Biochemist: How does a binder grip a surface where greasy side chains sit among acidic ones and exposed backbone? That is the problem at this site on acetolactate synthase from Pontibaca methylaminivorans, possibly a single domain of the enzyme.

The target sequence is MASGPYAVPSGQPVELHEVLTDDAPGELWLRFRFIAPEMGAADAEDSAADTAFLCKEVALPYMAAYGLDPARIVISFSEIETPFGEPASGIAQLFESFLPQSSDCIWEGL

The starting nanobody, numbered sequentially along its chain, is QVQLVETGGGLVQPGGSLRLSCTASGFSISYQIMTWYRQAPGKQRELVAVIDGSGSRTNYTDSVRGRFTISRDNTKNMVYLQMNSLKPEDTAVYYCNVVPLDSWGQGTQVTVSS

A model of the two together, with the target as the first chain:
């Protein structure tokens, strides 16, 4: 499985930086953290569509390949690499949460 | 600098056991999905085992299920593969890896022969 670059709908470059597991809410969450250096110039709706694409085309295959059954998938973009859990003031970021169902990712839009 | 170092391989007879170790440096394995892969001569590298960040969830390729056990010690930054009931078909170089890093170390040779 490759870390990138991925061909997303907007055409912007994205690279998978890190995949984390988190079961603090009592169920497994997978966090797919991407670096998207051009997201500041991209349309916000295009970046959101890119995350939905990445959930379906990257996260679901990871789940299947590794036999993981998460309750939630979080796809994040960050303009530059940031440590997980630290403030990212002044850095463009986007976080989108999905419910994995069979072969699809249901956007939670919250 | 991210580095993963595999140890514990060797020559063993069929039915024997080995325990592989993977020492990570340059990053913490906490919260990371860790894996073992193997590559036999002339074959593609194949996934063997997976463990989630806490160690509460694991998975295995069918050919090793019930014989191999992946485990981790996050305080030592180490991952293990306990291999029991070894078969000649398990002969390979074994590598640990962190998802999604696609950078491979030297691996550790396991040879199972009668």
């Amino acid at each position: 499985m490759a870390s990138g670059p991925y061909a997303v709908p907007s055409g912007q470059p994205v690279e998978l930086h890190e995949v984390l597991t988190d079961d603090a809410p009592g169920e497994l969450w997978l966090r797919f953290r991407f670096i998207a250096p051009e997201m500041g110039a991209a349309d916000a709706e295009d970046s959101a569509a890119d995350t939905a694409f990445l959930c379906k085309e990257v996260a679901l295959p990871y789940m299947a390949a590794y036999g993981l059954d998460p309750a939630r998938i979080v796809i994040s973009f960050s303009e530059i690499e940031t440590p997980f859990g630290e403030p990212a003031s002044g850095i463009a970021q986007l976080f989108e949460s999905f419910l994995p169902q069979s072969s699809d990712c249901i956007w939670e839009g919250l | 600098q991210v580095q993963l170092v595999e140890t514990g391989g060797g020559l063993v007879q069929p039915g024997g056991s080995l325990r592989l170790s993977c020492t990570a440096s340059g990053f913490s394995i906490s919260y990371q999905i860790m894996t073992w892969y193997r590559q036999a001569p002339g074959k593609q590298r194949e996934l063997v085992a997976v463990i989630d960040g806490s160690g509460s969830r694991t998975n295995y390729t069918d050919s090793v299920r019930g014989r191999f056990t992946i485990s981790r010690d996050n305080t030592k930054n180490m991952v293990y593969l306990q291999m029991n009931s070894l078969k000649p078909e398990d002969t390979a170089v074994y590598y640990c890896n962190v998802v999604p890093l696609d950078s491979w170390g030297q691996g550790t040779q396991v040879t199972v022969s009668s």

Structural biologist: Every structure and binding change here is computed, and none is confirmed by measurement. Initially, the binder's CDR1 lies against target L20 and T21, CDR2 reaches T21 and L28, and CDR3 covers L16 through V19. Binder T35, Y37, L47, V50 and V99 surround the target's helical Y66.

Biochemist: What about S to A at position 54 with R to L at position 57?

Structural biologist: This mutant is strongly disfavored by the calculation. In CDR2, S54 grazes target T21 and D23, while R57 rests on target L28. Without these polar side chains no reliable pose emerges, and neither replacement can be blamed individually.

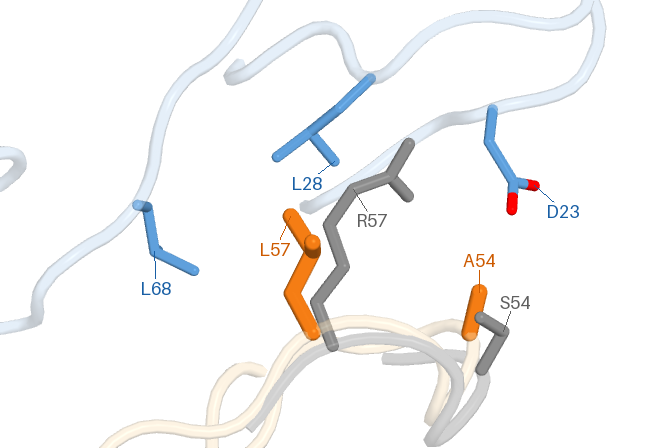
Replacements at 54 and 57 overlaid on the earlier pose, with old side chains gray, new ones orange, and target D23, L28 and L68 blue. Each close-up shows one of several predicted models, with close polar atoms joined by dashes; the text follows the consensus of the predictions, so the two can differ.

Biochemist: And I to L at position 33 with R to W at position 57?

Structural biologist: They are predicted to bind worse. CDR1's I33 sits against target T21 and L68. Leucine branches differently and tryptophan removes a charge, but the uncertain pose leaves the cause open.

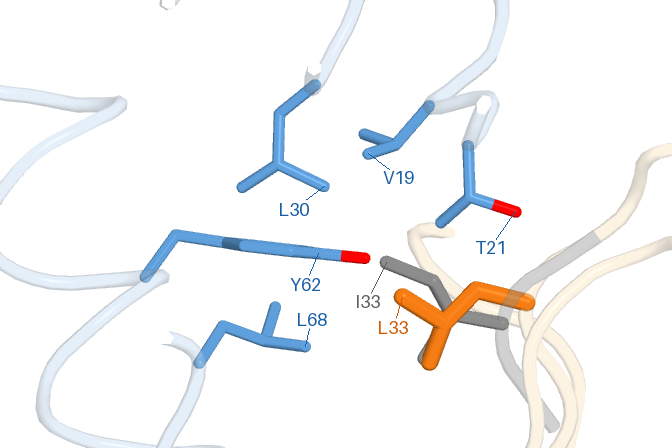
I to L at position 33, near target T21 and L68.

Biochemist: Q to N at position 32 with D to N at position 52?

Structural biologist: Predicted binding is essentially unchanged. The shorter amide only brushes target V19 and L20, where glutamine leans on L20. Binder N52 touches target T21 as aspartate does, suggesting the charge is dispensable.

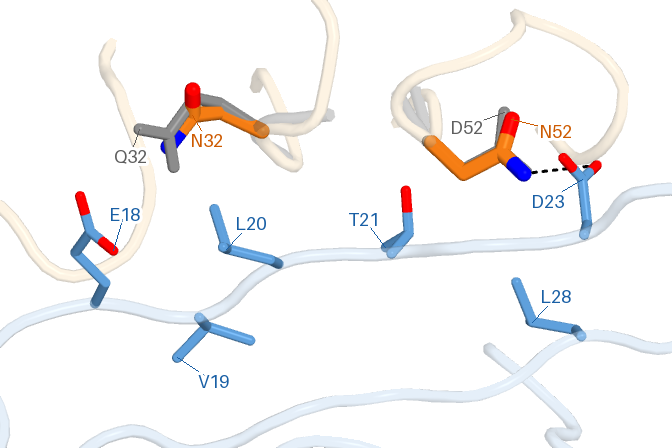
Asparagines at 32 and 52, near target V19, L20 and T21.

Biochemist: P to A at position 100?

Structural biologist: That is predicted to destabilize the complex greatly. The CDR3 proline lies along target L16, H17, E18 and V19, and alanine yields no dependable pose. The ring probably supplies both contact surface and loop rigidity.

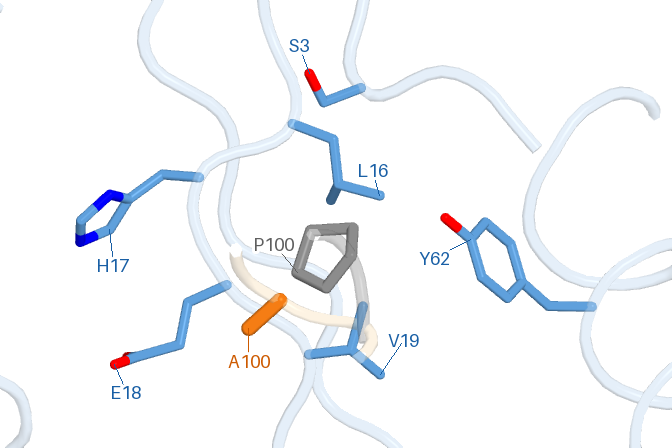
P to A at position 100, overlaid on the earlier pose beside target L16 through V19.

Biochemist: P to N at position 100?

Structural biologist: This mutant is predicted to bind far worse, with no trustworthy placement. A polar amide presumably cannot substitute for the ring against that target strand.

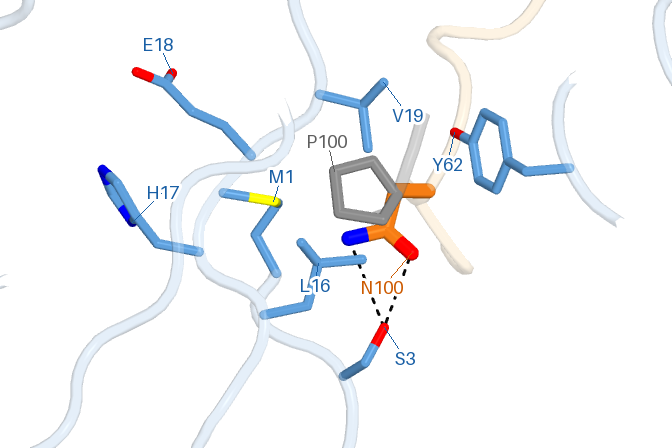
P to N at position 100, beside target L16 through V19.

Biochemist: Y to R at position 31 with S to H at position 56?

Structural biologist: The calculation favors this pair, which becomes the running best. Arginine retains tyrosine's contact with target L20 and its backbone-to-backbone hydrogen bond with T21. It adds contact with target F84 and a salt bridge to D22, despite the target's own R31 nearby. In CDR2, H56 meets target P25, whereas serine skims D23. The salt bridge is a plausible contributor, but neither replacement is tested alone.

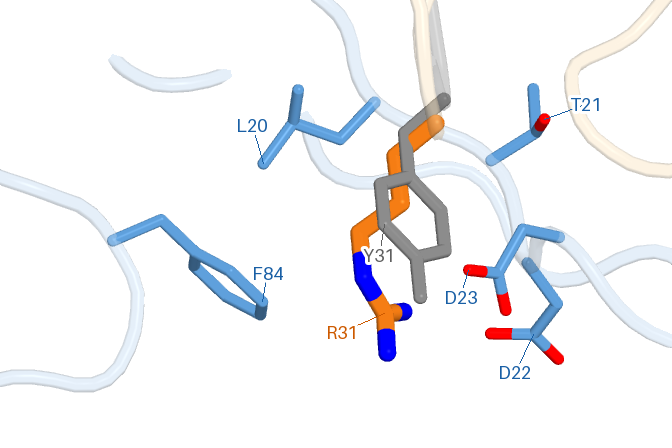
Y to R at position 31, near target L20, D22 and F84.

Biochemist: S to N at position 30 with P to W at position 100?

Structural biologist: Together they are predicted to destabilize the complex. Binder N30 loses serine's faint touch on target D23. Tryptophan lies on target H17 and E18 rather than L16 and E18, and binder I33 loses target M63. The bulky ring may fit differently, though either replacement could be responsible.

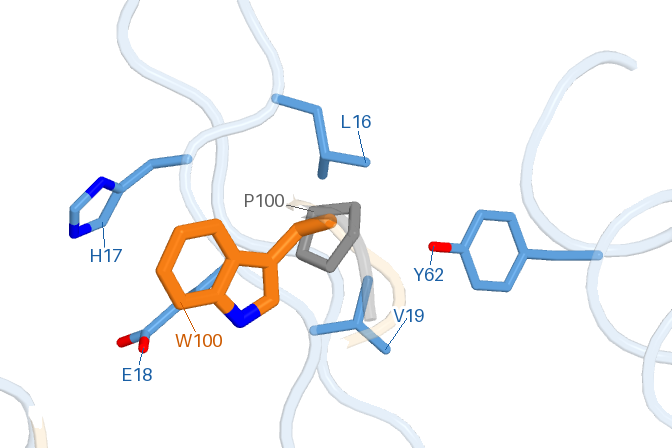
P to W at position 100, near target L16, H17 and E18.

Biochemist: P to V at position 100?

Structural biologist: It is heavily disfavored by the calculation. No convincing pose replaces proline's hold on target L16 and E18. Valine is nonpolar and similar in size, so proline's shape or backbone constraint seems to matter.

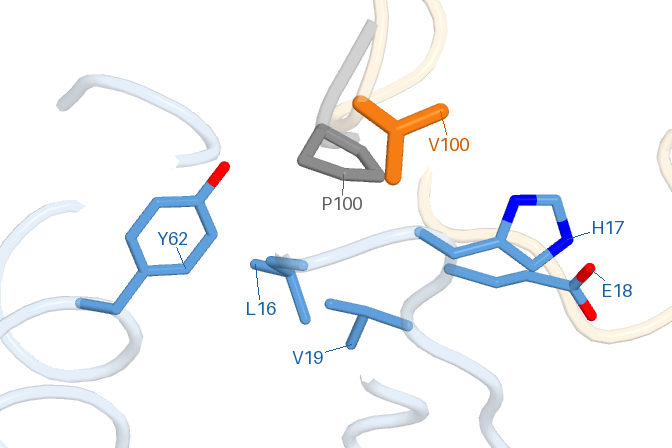
P to V at position 100, overlaid on the earlier pose near target L16 and E18.

Biochemist: S to H at position 54?

Structural biologist: Histidine is predicted to bind worse. Serine contacts target D23 and A24 and hydrogen-bonds backbone to backbone with D22. Histidine keeps only D23, perhaps because its ring cannot nestle as closely into this loop.

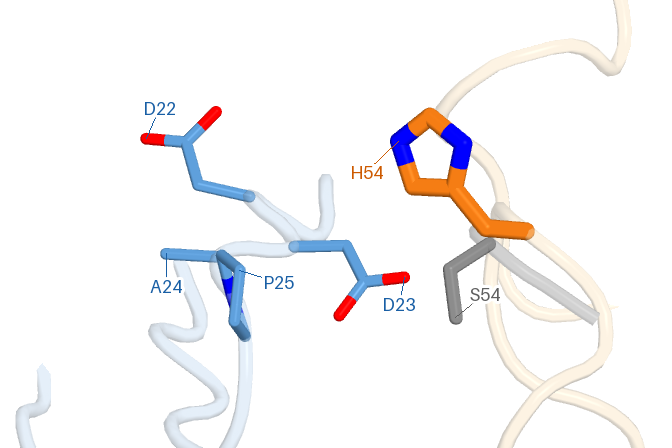
S to H at position 54, beside target D22, D23 and A24.

Biochemist: V to Y at position 50?

Structural biologist: A large destabilization of the complex is predicted. This CDR2 valine fits against target Y66 and L68. Tyrosine gives no reliable pose, plausibly because it overfills the space.

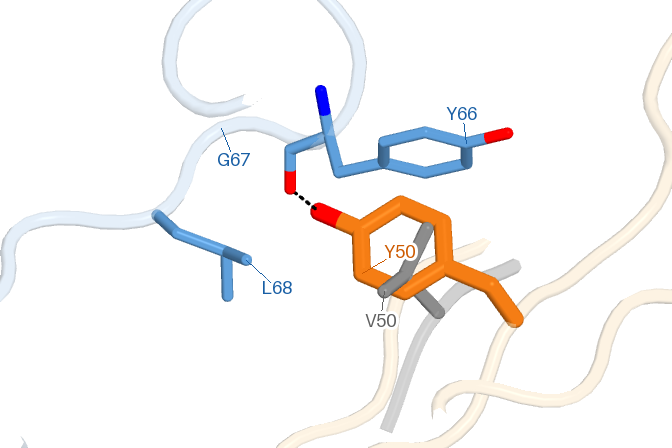
V to Y at position 50, near target Y66 and L68.

Biochemist: I to T at position 33?

Structural biologist: The calculation strongly disfavors it. Isoleucine touches target T21, M63 and L68, while the mutant's placement is uncertain. Threonine keeps the branching but is smaller and polar, likely a poor match for this largely greasy patch.

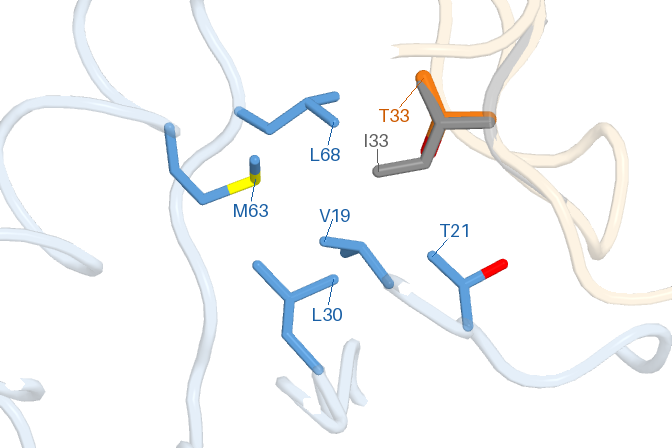
I to T at position 33, overlaid on the earlier pose near target T21, M63 and L68.

Biochemist: D to L at position 52?

Structural biologist: This mutant is predicted to bind better and becomes the running best. Aspartate hardly reaches target T21 and L28, whereas leucine settles against both and L68. Binder S54 gains hydrogen bonds to target D23, although I33 gives up target M63 and L68. Since asparagine, in its paired mutant, brings no gain, nonpolar surface probably matters more than removing charge.

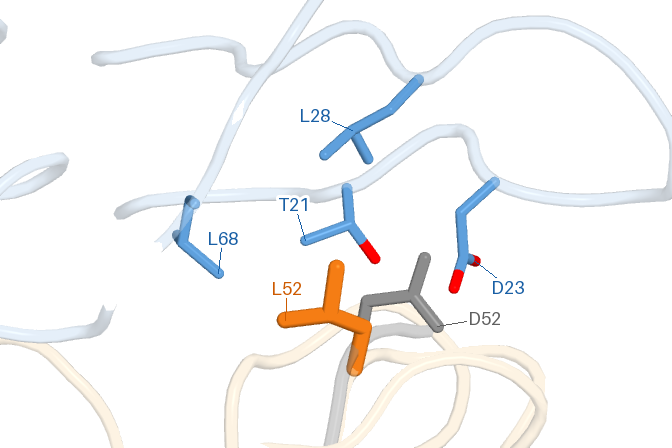
D to L at position 52, near target T21, L28 and L68.

Biochemist: S to D at position 54?

Structural biologist: The calculation is indifferent, so serine stays for now. Aspartate forfeits the hydrogen bonds to target D23 and puts a like charge beside it, while binder R57 loses its bond to the target's G26 backbone. The contacts don't explain why this is tolerated.

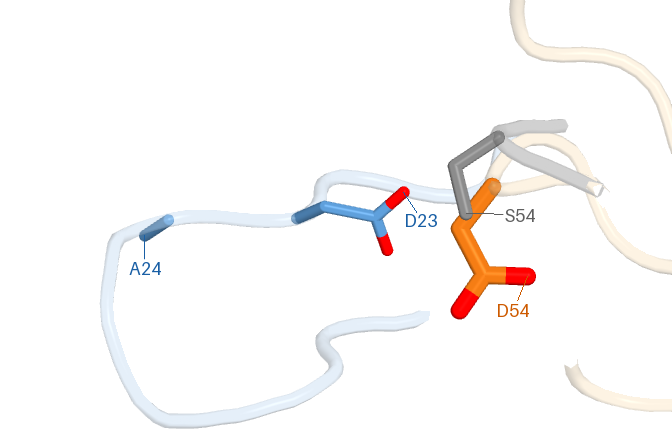
S to D at position 54, beside target D23 and A24.

Biochemist: I to Y at position 33 with D to E at position 102?

Structural biologist: These are predicted to bind much worse. Binder I33 rests on target T21, and CDR3's D102 grazes target A2. No credible pose remains. Tyrosine may crowd the interface, but its effect is not isolated.

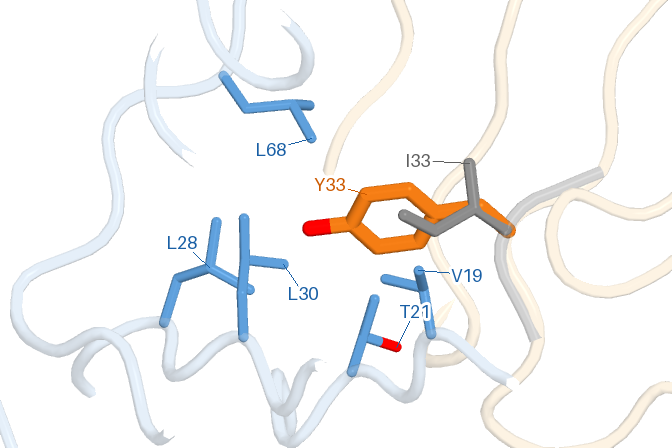
I to Y at position 33, overlaid on the earlier pose near target T21 and L68.

Biochemist: Q to R at position 32 with S to D at position 54?

Structural biologist: The pair is predicted to stabilize the complex, and both enter the running best. Glutamine only skims the target here, while arginine lies against target M1 and L20 and forms a salt bridge with E18. Binder D54 trades serine's bonds to target D23 for a backbone bond with D22, and binder S30 now hydrogen-bonds to D23. Because aspartate alone is neutral, arginine probably drives the gain.

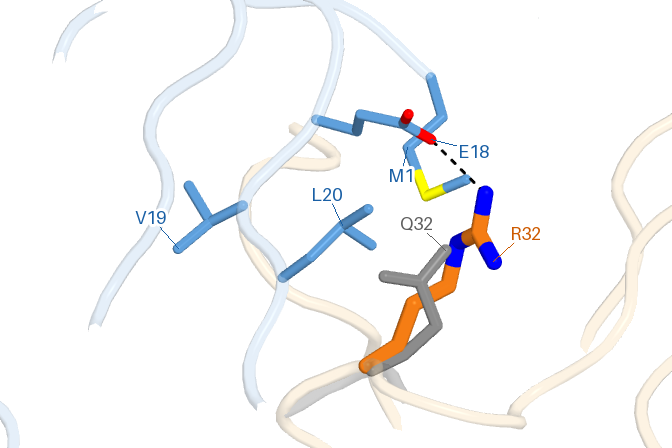
Q to R at position 32, near target M1, E18 and L20.

Biochemist: V to T at position 98?

Structural biologist: That replacement is disfavored by the calculation. The CDR3 valine touches target M1, but threonine makes no lasting contact. Despite new contacts elsewhere, binder R32 loses target L20 and binder V99 loses target V19. Swapping methyl for hydroxyl may unsettle this nonpolar cluster.

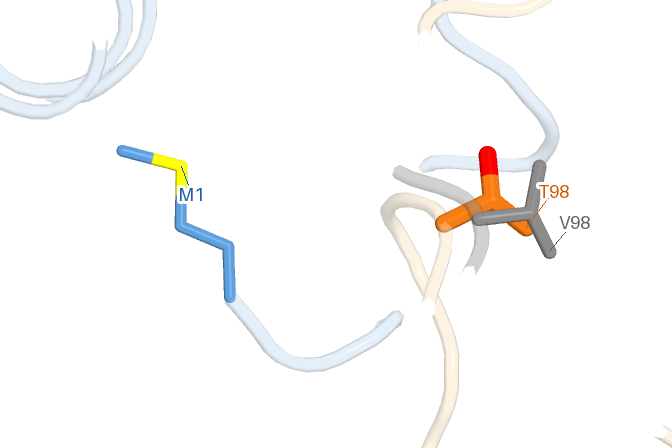
V to T at position 98, beside target M1.

Biochemist: R to S at position 31 with D to I at position 54?

Structural biologist: Far worse binding is predicted. Serine preserves the backbone bonds to target T21 but loses the D22 salt bridge and contacts with L20, D23 and F84. Isoleucine touches target T21 through D23, yet binder R57 lets go of target G26 and L28. Losing arginine's reach is a likely cost, though both replacements may contribute.

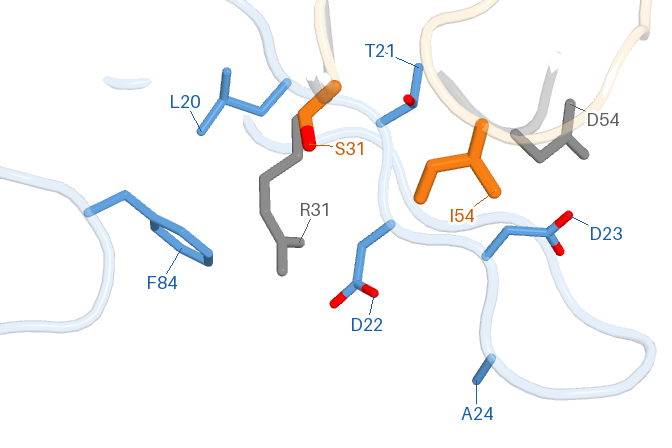
Replacements at 31 and 54, near target L20, D22, D23 and F84.

Biochemist: D to E at position 54 with V to I at position 99?

Structural biologist: This mutant is predicted to destabilize the complex. In CDR3, isoleucine keeps valine's partners, target V19, Y62 and Y66. Glutamate loses the backbone bond to target D22 and brings its charge near D23, which gains a salt bridge with binder R57 but loses binder S30 and R31. That reshuffling suggests glutamate is the problem, without proving it.

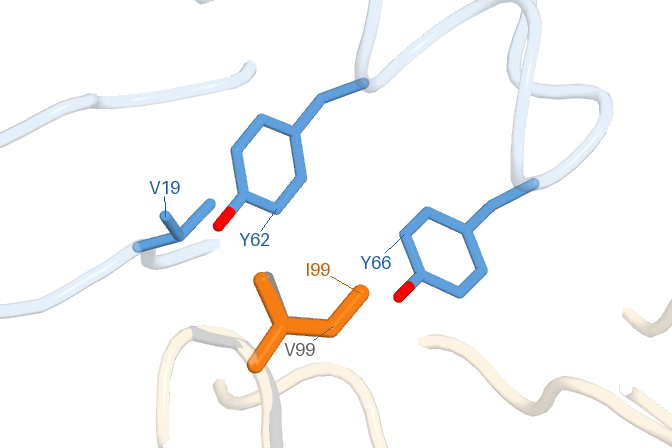
V to I at position 99, near target V19, Y62 and Y66.

Biochemist: R to H at position 32 with P to A at position 100?

Structural biologist: The calculation disfavors them. Histidine keeps target L20 but loses M1, and the E18 salt bridge becomes a hydrogen bond. Alanine retains target L16 and E18 while losing S3, V19 and Y62. A pose survives with alanine this time, but both positions cover less of the target.

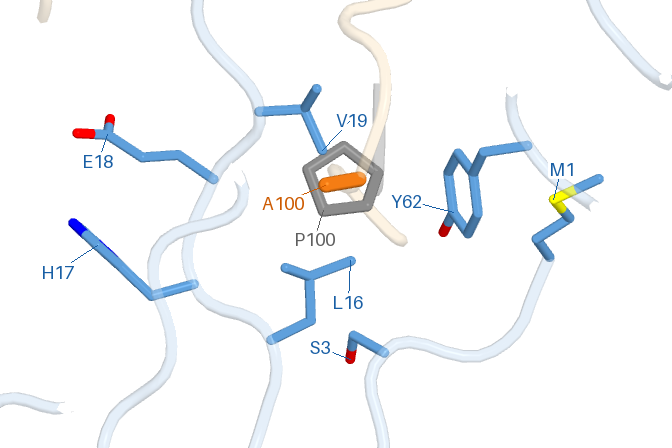
P to A at position 100, near target L16, E18, V19 and Y62.

Biochemist: Which design comes out best overall?

Structural biologist: The one carrying R31, R32, L52, D54 and H56. It has a confidently modelled interface and is predicted to bind far better than the start.

Its sequence is QVQLVETGGGLVQPGGSLRLSCTASGFSISRRIMTWYRQAPGKQRELVAVILGDGHRTNYTDSVRGRFTISRDNTKNMVYLQMNSLKPEDTAVYYCNVVPLDSWGQGTQVTVSS

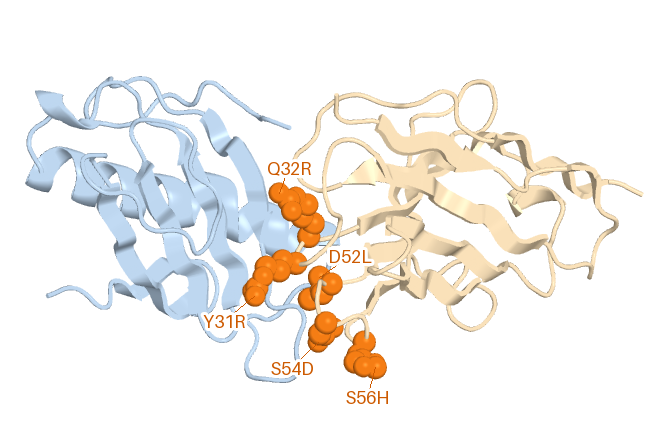
The final complex, with the target pale blue, the binder pale orange and changed side chains as orange spheres.

Biochemist: So what does this target want from a binder?

Structural biologist: The predictions favor arginines at binder positions 31 and 32, whose long stems lie on target L20 while their charges meet D22 and E18. They favor aliphatic side chains at I33, V50, L52 and V98, and proline at 100 against the target strand. The final model also keeps backbone bonds to target T21 and encloses Y66, with hydrogen bonds from binder Y37 and N59, though those two residues are never varied.

Position 54 appears to suit serine or aspartate better than anything larger. The predictions argue against replacing P100, putting tyrosine at 50, or introducing threonine at 33 or 98. Replacing R57 is disfavored too, but that evidence comes only from paired replacements.